# Reshaping a minibinder for a winged helix-turn-helix regulator

The target was a winged helix-turn-helix transcriptional regulator from Bacteroidota, or possibly one domain of it.

Target sequence: MKEKEIQQVRDFNRYYTSIIGVLDQHYLNSPFSLPEGRVLFELHHHQPCSASDLIEAARMDKGYLSRVLKSFQKKGIVTRKQSKVDGRAFQLMLTLKGEKEFDKLNIASRDLVNSLLGPLSARDISALISHMNGIKSILNKTKGVKNNSDE

Starting binder sequence: QVTEDDFRELMKLASEAARLADAGKEEELDAAAEKLKKRYEELMKLADEGFVRRQLRFIYVIAIDYIGPR

Here is the predicted structure of the unmutated complex.
């Protein structure tokens, strides 16, 4: 890959992370780390689901996810219920407390999106989403490639 | 083992560096960037799981890209 192309991708990453405010101080007030927030989001989106579903969705380590889920269970955020199909399998679901914690993060995220994109016309928002889907389509071509390191 | 408190600490260091860059406080930024780099390197030595390493690197890279070369 050419150095110029690498720099162009890095320039976009710098621009985008800046405008979506990844480093904003209000994330520092969350009781959840960035990875914990990711687990919470994936649970909300995929529940009822297995741990394997979460590992696949976010390319998580089994050991790491197990530790987070154990912590979430202890905190009353996540519950397990026995699968009707396989009595040894458990389905993961957010509790009422877990849904409330997700809602706090979700409201903050929605407010950010509204603040950033609200000034745009409906046409510009539609075009932006189309470009984002194009990026996802191209980058999904890398999903079939095994990657042992994420360095 | 890298803990959730370690992730929050690294994010705080990244956010502080970004704040100092926005404020134009170059001497304080240099110190904050060095502190961020040292902590990142320490945590990467402890991390042995791909997802954990990926998340640590994400935090560090977005901060370094934001504040610019030092």
């Amino acid at each position: 890959m050419k150095e110029k192309e690498i720099q162009q991708v890095r320039d976009f990453n710098r621009y985008y992370t800046s405008i979506i405010g990844v480093l904003d101080q209000h994330y520092l007030n969350s009781p959840f780390s960035l990875p914990e927030g990711r687990v919470l989001f994936e649970l909300h989106h995929h529940q009822p689901c297995s741990a394997s579903d979460l590992i696949e969705a976010a390319r998580m380590d089994k050991g790491y996810l197990s530790r987070v889920l154990k912590s979430f269970q202890k905190k009353g955020i996540v519950t397990r219920k026995q699968s009707k199909v396989d009595g040894r399998a458990f389905q993961l679901m957010l509790t009422l407390k877990g849904e409330k914690e997700f809602d706090k993060l979700n409201i903050a995220s929605r407010d950010l999106v509204n603040s950033l994109l609200g000034p745009l016309s409906a046409r510009d928002i539609s075009a932006l989403i189309s470009h984002m889907n194009g990026i996802k389509s191209i980058l999904n071509k890398t999903k079939g490639v095994k990657n042992n390191s994420d360095e | 083992q890298v803990t959730e408190d370690d992730f929050r600490e690294l994010m705080k260091l990244a956010s502080e560096a970004a704040r100092l860059a926005d404020a134009g406080k170059e001497e304080e930024l240099d110190a904050a960037a060095e502190k961020l780099k040292k902590r990142y390197e320490e945590l990467m030595k402890l991390a042995d799981e791909g997802f954990v390493r990926r998340q640590l690197r994400f935090i560090y890279v977005i901060a370094i890209d934001y504040i610019g070369p030092r």

The site on the target combined nonpolar surface (V22, L23, L34, P35, M60, Y64) with charged residues (R10, R14, E36, D61, R67). The 70-residue minibinder met it mainly through helices 1 and 3.

All structures and binding outcomes here were computed predictions, and none came from an experiment. Each design was built from, and compared with, the best one so far, called the parent sequence. Swaps always refer to the binder, and target residues are labelled as such.

## F51H and D65G

Together, these helix 3 swaps were predicted to be highly deleterious. F51 had nestled against target P35, M60 and Y64, while D65 had formed a salt bridge with target R10. The design could not be placed reliably. A more polar ring, a lost charge or a helix-loosening glycine could each have been responsible.

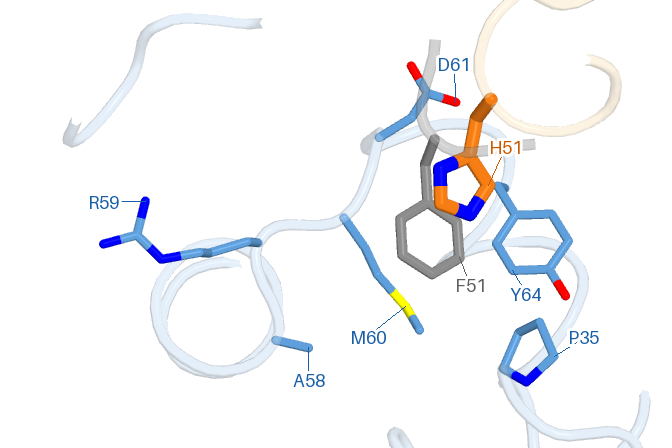
F51H near target P35, M60 and Y64, with the old side chain gray, the new one orange and target residues blue. Here and below, any dashes link polar atoms that lie close in one sampled model; the text counts only contacts that most of the models share.

## E49W and Y66W

This double swap was predicted to be neutral. In the loop before helix 3, W49 lay against target D61, G63 and Y64, giving up a salt bridge to target R67 but removing a negative charge beside target D61. Binder E4 picked up the bridge, perhaps compensating. W66 touched target S18 and L23, as tyrosine had. Neither swap was kept.

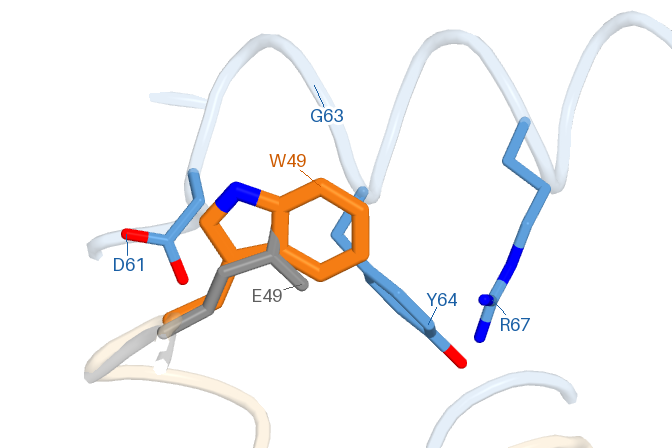
E49W beside target D61, G63, Y64 and R67.

## F51A and R54F

Combining F51A with R54F was expected to reduce affinity sharply, and no dependable binding arrangement emerged. Alanine probably left the nonpolar patch beneath F51 uncovered, while phenylalanine could not reproduce R54's salt bridge to target D150.

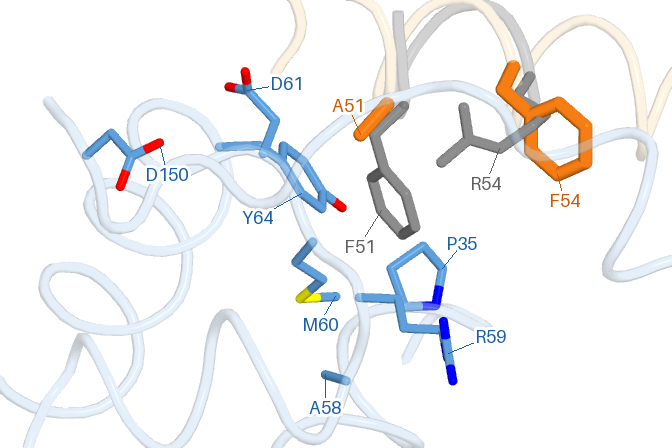
F51A and R54F among target P35, R59, M60, Y64 and D150.

## E4Y and E49R

The prediction for E4Y with E49R was strongly harmful. E4, in helix 1, had hydrogen-bonded to target S33 and Y64, and E49 had paired with target R67. Arginine at 49 may have repelled that former partner, though the modelled complex was too uncertain to tell.

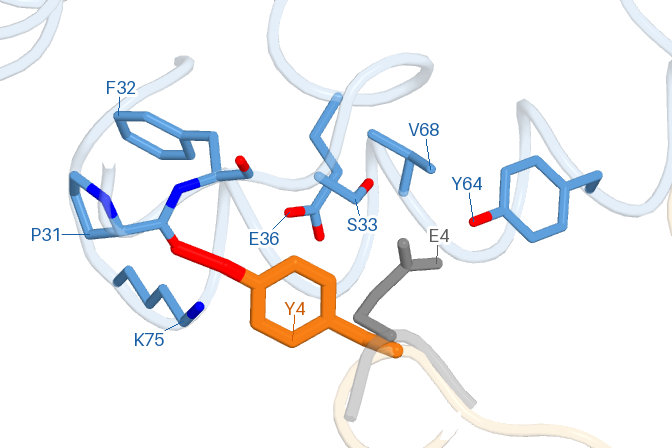
E4Y near target S33, E36 and Y64.

## M11E

On its own, M11E in helix 1 was expected to enhance affinity. Methionine had rested against target L28 and L34. Glutamate touched target S33 and L34 and hydrogen-bonded to the latter's backbone. A carboxylate is a good partner for an exposed backbone amide, which may have outweighed losses elsewhere, including D65's bridge to target R10. This design became the parent sequence.

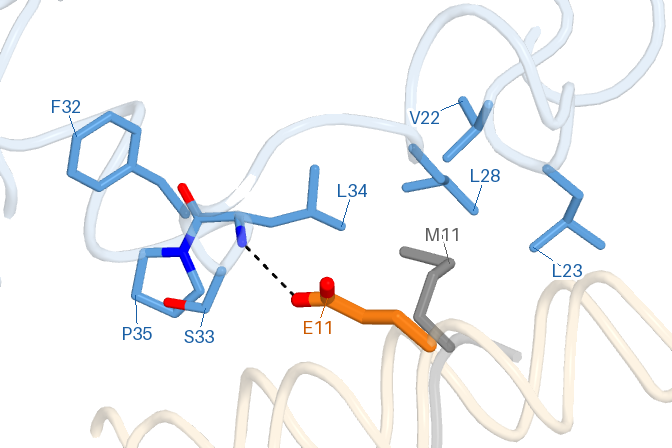
M11E alongside target L28, S33 and L34.

## E11Q and G50D

These swaps were expected to hurt. Q11 left target L34 and bonded to the backbone of target V22 and D24 instead, while binder F7 lost touch with target P35. D50 retained glycine's backbone bond to target D61 but put a like charge beside it. Either the rearrangement or the repulsion could explain the decline.

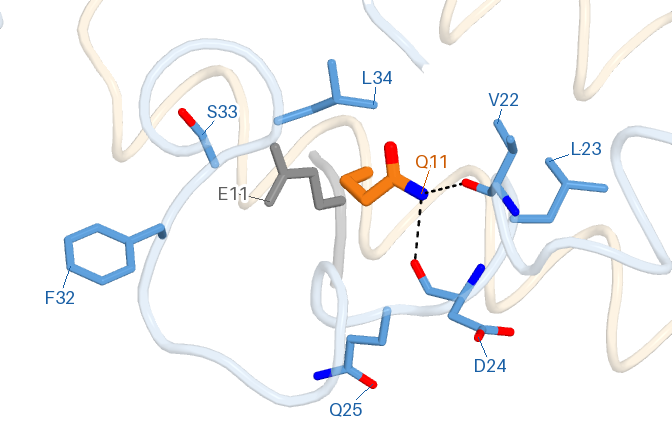
E11Q with target V22, D24, S33 and L34.

## E4D and E49T

A large reduction in affinity was expected from E4D with E49T. The shorter D4 still bonded to target Y64 but no longer to target S33, and it stayed near the target's acidic E36. T49 hydrogen-bonded to target D61, leaving target R67 to pair with binder D48. These modest shifts did not explain so large a drop.

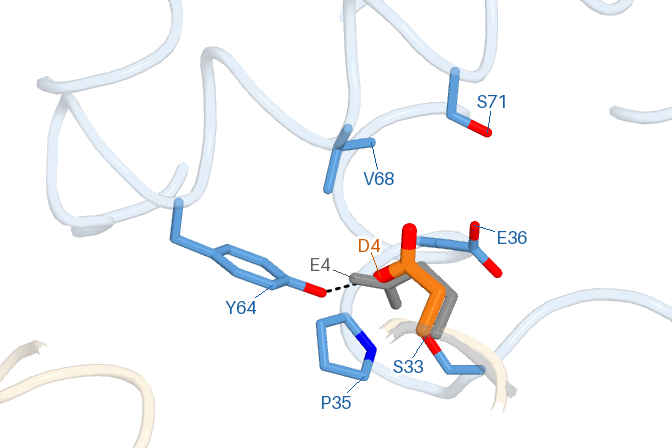
E4D next to target S33, E36 and Y64.

## R8K and F51A

R8K plus F51A was predicted to be very harmful, leaving the binder's position unresolved. R8 had leaned on target F32 and S33, and lysine preserved its charge. That made the missing F51 ring a plausible cause, although it was not tested alone.

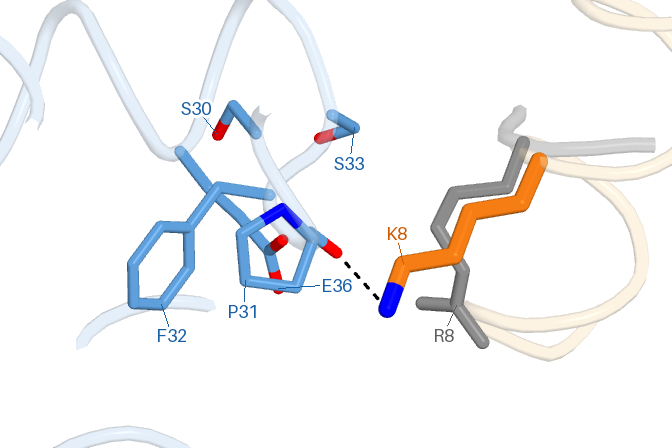
R8K near target P31, F32, S33 and E36.

## E4R

The single swap E4R was predicted to be strongly deleterious. Arginine turned a like-charge encounter with target E36 into a salt bridge and reached the backbone of target P31. However, it gave up hydrogen bonds to target S33 and Y64 and approached the target's positive K75. Leaving target Y64 and meeting a new repulsion may have cost more than the bridge returned.

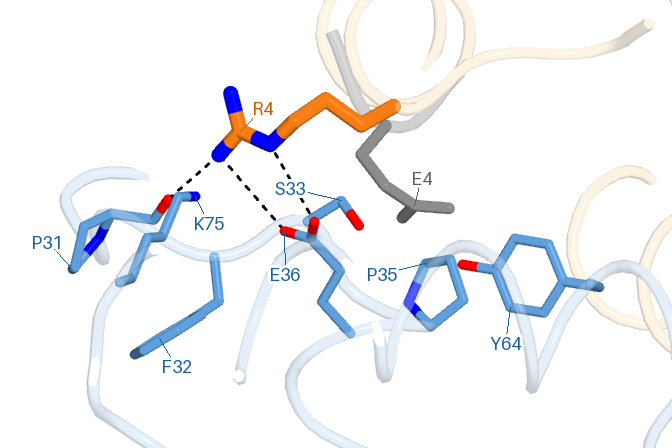
E4R among target P31, E36, Y64 and K75.

## E49N and F51V

This pair was expected to hurt badly, and it yielded no trustworthy complex. Asparagine removed the charge that had paired with target R67. Valine, though nonpolar, was probably too short to span target P35, M60 and Y64 as F51 had.

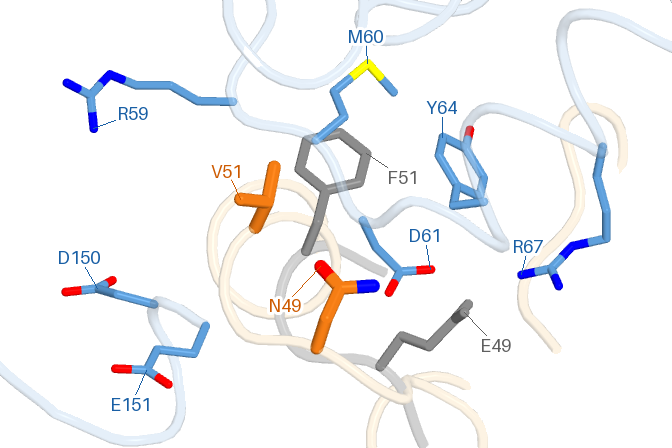
F51V and E49N beside target M60, D61, Y64 and R67.

## E4D and Q55L

Affinity was expected to fall steeply with E4D and Q55L. E4 had bonded to target S33 and Y64, and Q55 in helix 3 had sat against target P35. The new contacts could not be read reliably. Both designs carrying D4 fared poorly, hinting that a short acid fitted badly here.

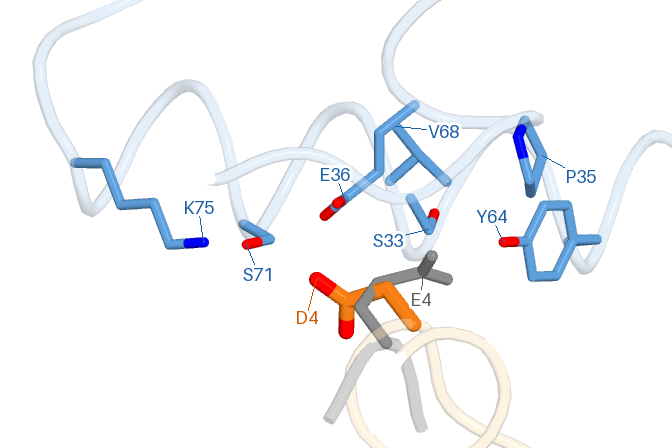
E4D with target S33, P35, E36 and Y64.

## E4V and S15R

These helix 1 swaps were predicted to be beneficial. V4 made nonpolar contact with target Y64 and V68 and removed the acid beside target E36. S15 had bonded to target Q25 and the backbone of target L23, whereas R15 lay along that leucine and bonded to the backbone of target V22. Arginine suits exposed carbonyls, but either swap could have supplied the gain. Both joined E11 in the parent sequence.

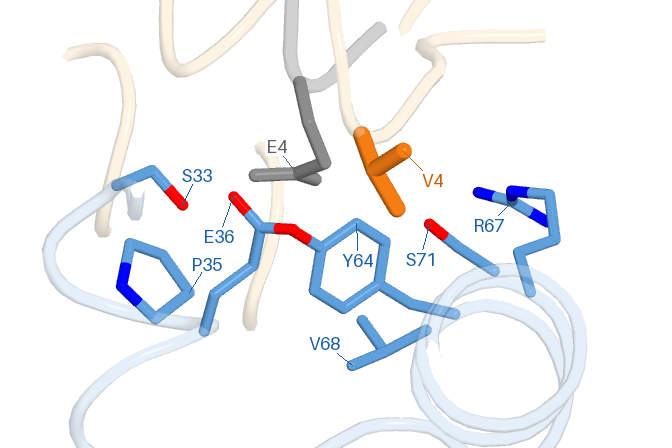
E4V near target E36, Y64 and V68.

## F58W and D65E

F58W with D65E was predicted to be harmless, with no clear benefit. F58 had only grazed target L34, while tryptophan reached target V22 and L34. D65 was paired with target R10 again in this parent sequence, and the longer E65 bridged to target R14 as well. Despite the added contacts, neither swap was carried forward.

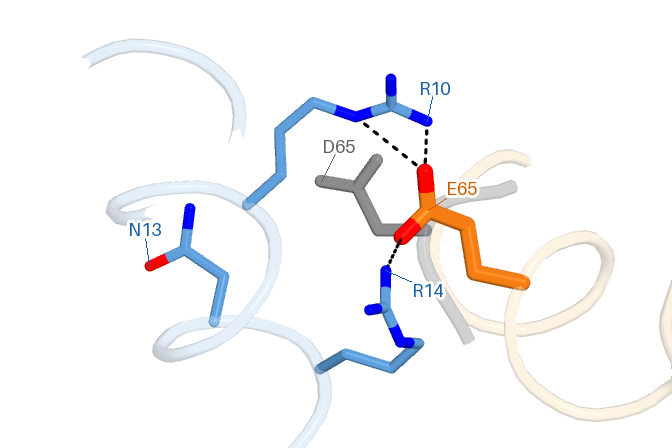
D65E beside target R10, N13 and R14.

## E11S

By itself, E11S was expected to reduce affinity greatly. No convincing placement was found. Serine was probably too short to reach the backbone of target L34 as glutamate had, or to cover the nearby surface as methionine had.

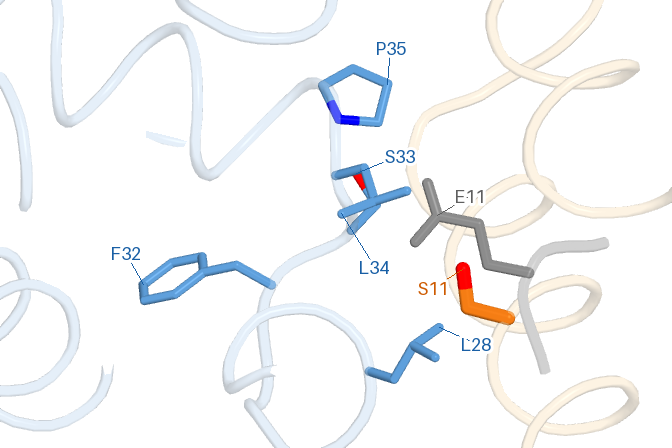
E11S near target L28, S33 and L34.

## E49D and I62V

These swaps were predicted to be severely deleterious, and the binding geometry was uncertain. Each removed just one carbon. Aspartate may have fallen short of target R67 while still repelling target D61, and valine may have loosened I62's fit against target T17, V22 and L23.

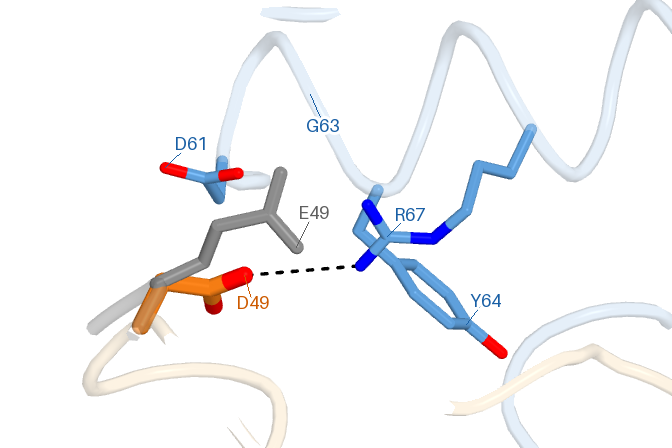
E49D alongside target D61, Y64 and R67.

## E11Y and E49D

Pairing E11Y with E49D was expected to hurt greatly. With no credible complex to inspect, the cause remained open. A bulky ring may have disrupted the bond to the backbone of target L34, or the shorter acid may have missed target R67.

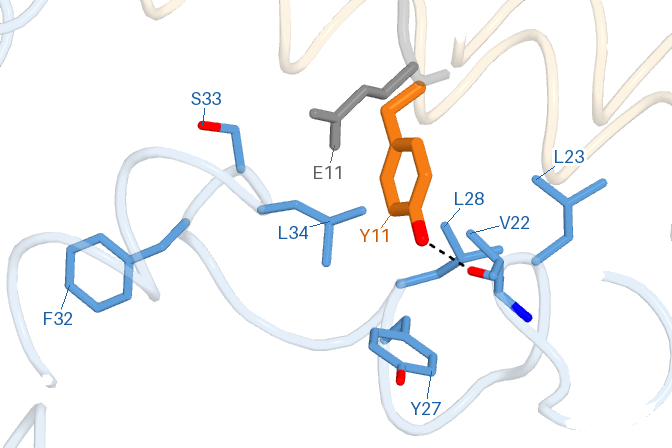
E11Y among target L23, L28, S33 and L34.

## K12D and D65E

K12D together with D65E was predicted to be helpful. E65 formed salt bridges with target R10 and R14, where aspartate had bridged only to the former. Position 12 in helix 1 made no lasting target contact before or after, but nearby R15 gained a bond to the backbone of target D24. Since D65E had been neutral alongside F58W, D12 may have contributed, perhaps by orienting R15. Both swaps entered the parent sequence.

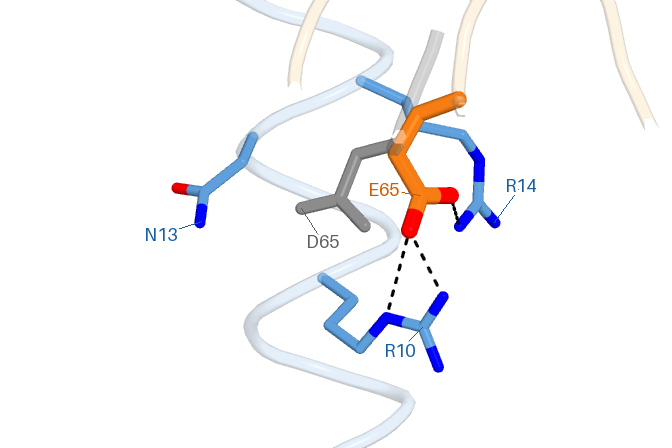
D65E with target R10, N13 and R14.

## E49R and E65M

This combination was predicted to be very harmful and gave no reliable binding mode. E49 had paired with target R67, and E65 with target R10 and R14. Reversing one charge and erasing the other probably weakened attraction at both spots.

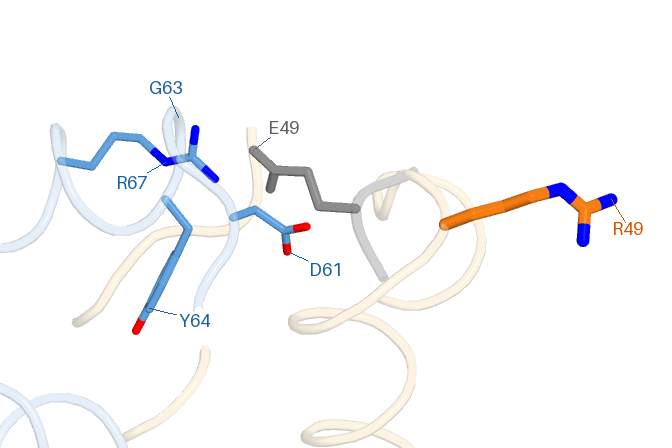
E49R, laid onto the earlier design's pose, near target D61, Y64 and R67.

## Q55H and F58L

These helix 3 swaps were expected to reduce affinity substantially. H55 kept glutamine's contact with target P35 and added target L34, while L58 lost phenylalanine's faint contact with that residue. Over in helix 1, R15 lost its bonds to the backbone of target V22 and D24, suggesting that the damage was partly indirect.

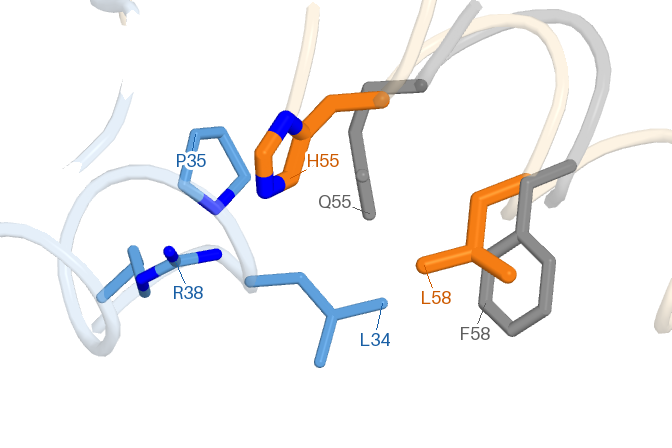
Q55H and F58L beside target L34, P35 and R38.

## The resulting design

The best design carried E4V, M11E, K12D, S15R and D65E. It was predicted to bind far better than the starting sequence, and its interface was modelled with confidence.

Final binder sequence: QVTVDDFRELEDLAREAARLADAGKEEELDAAAEKLKKRYEELMKLADEGFVRRQLRFIYVIAIEYIGPR

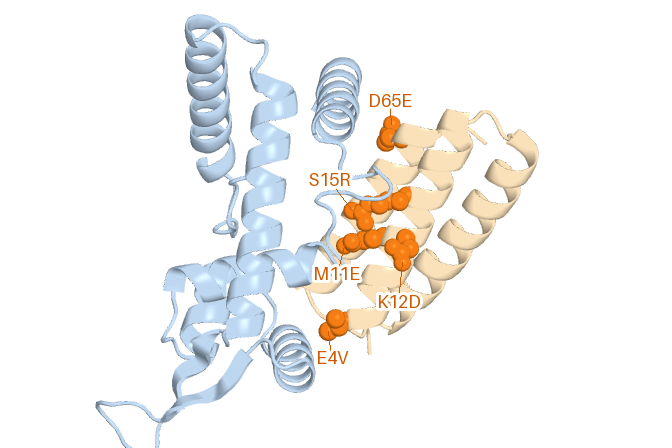
The final complex, with the target pale blue, the binder pale orange and side chains that differ from the start as orange spheres.

## What this target wants from a binder

On helix 1, the predictions favored glutamate at 11, reaching the backbone of target L34. This was the only gain traced to a single swap, and serine there was strongly disfavored. They also favored valine at 4 against target V68 and arginine at 15 along the target's V22 to D24 loop, though these arrived together. Arginine at 4 was a choice to avoid.

Around helix 3, the predictions favored keeping phenylalanine at 51 over target P35, M60 and Y64, and isoleucine at 62 against target T17, V22 and L23. Glutamate at 65, introduced with D12, suited target R10 and R14. Glutamate at 49 suited target R67, although tryptophan was tolerated in one design. Designs that shrank 49, 51 or 62, put arginine at 49, replaced Q55 or removed the acid at 65 all fared poorly, but each carried another swap, so those warnings remain tentative.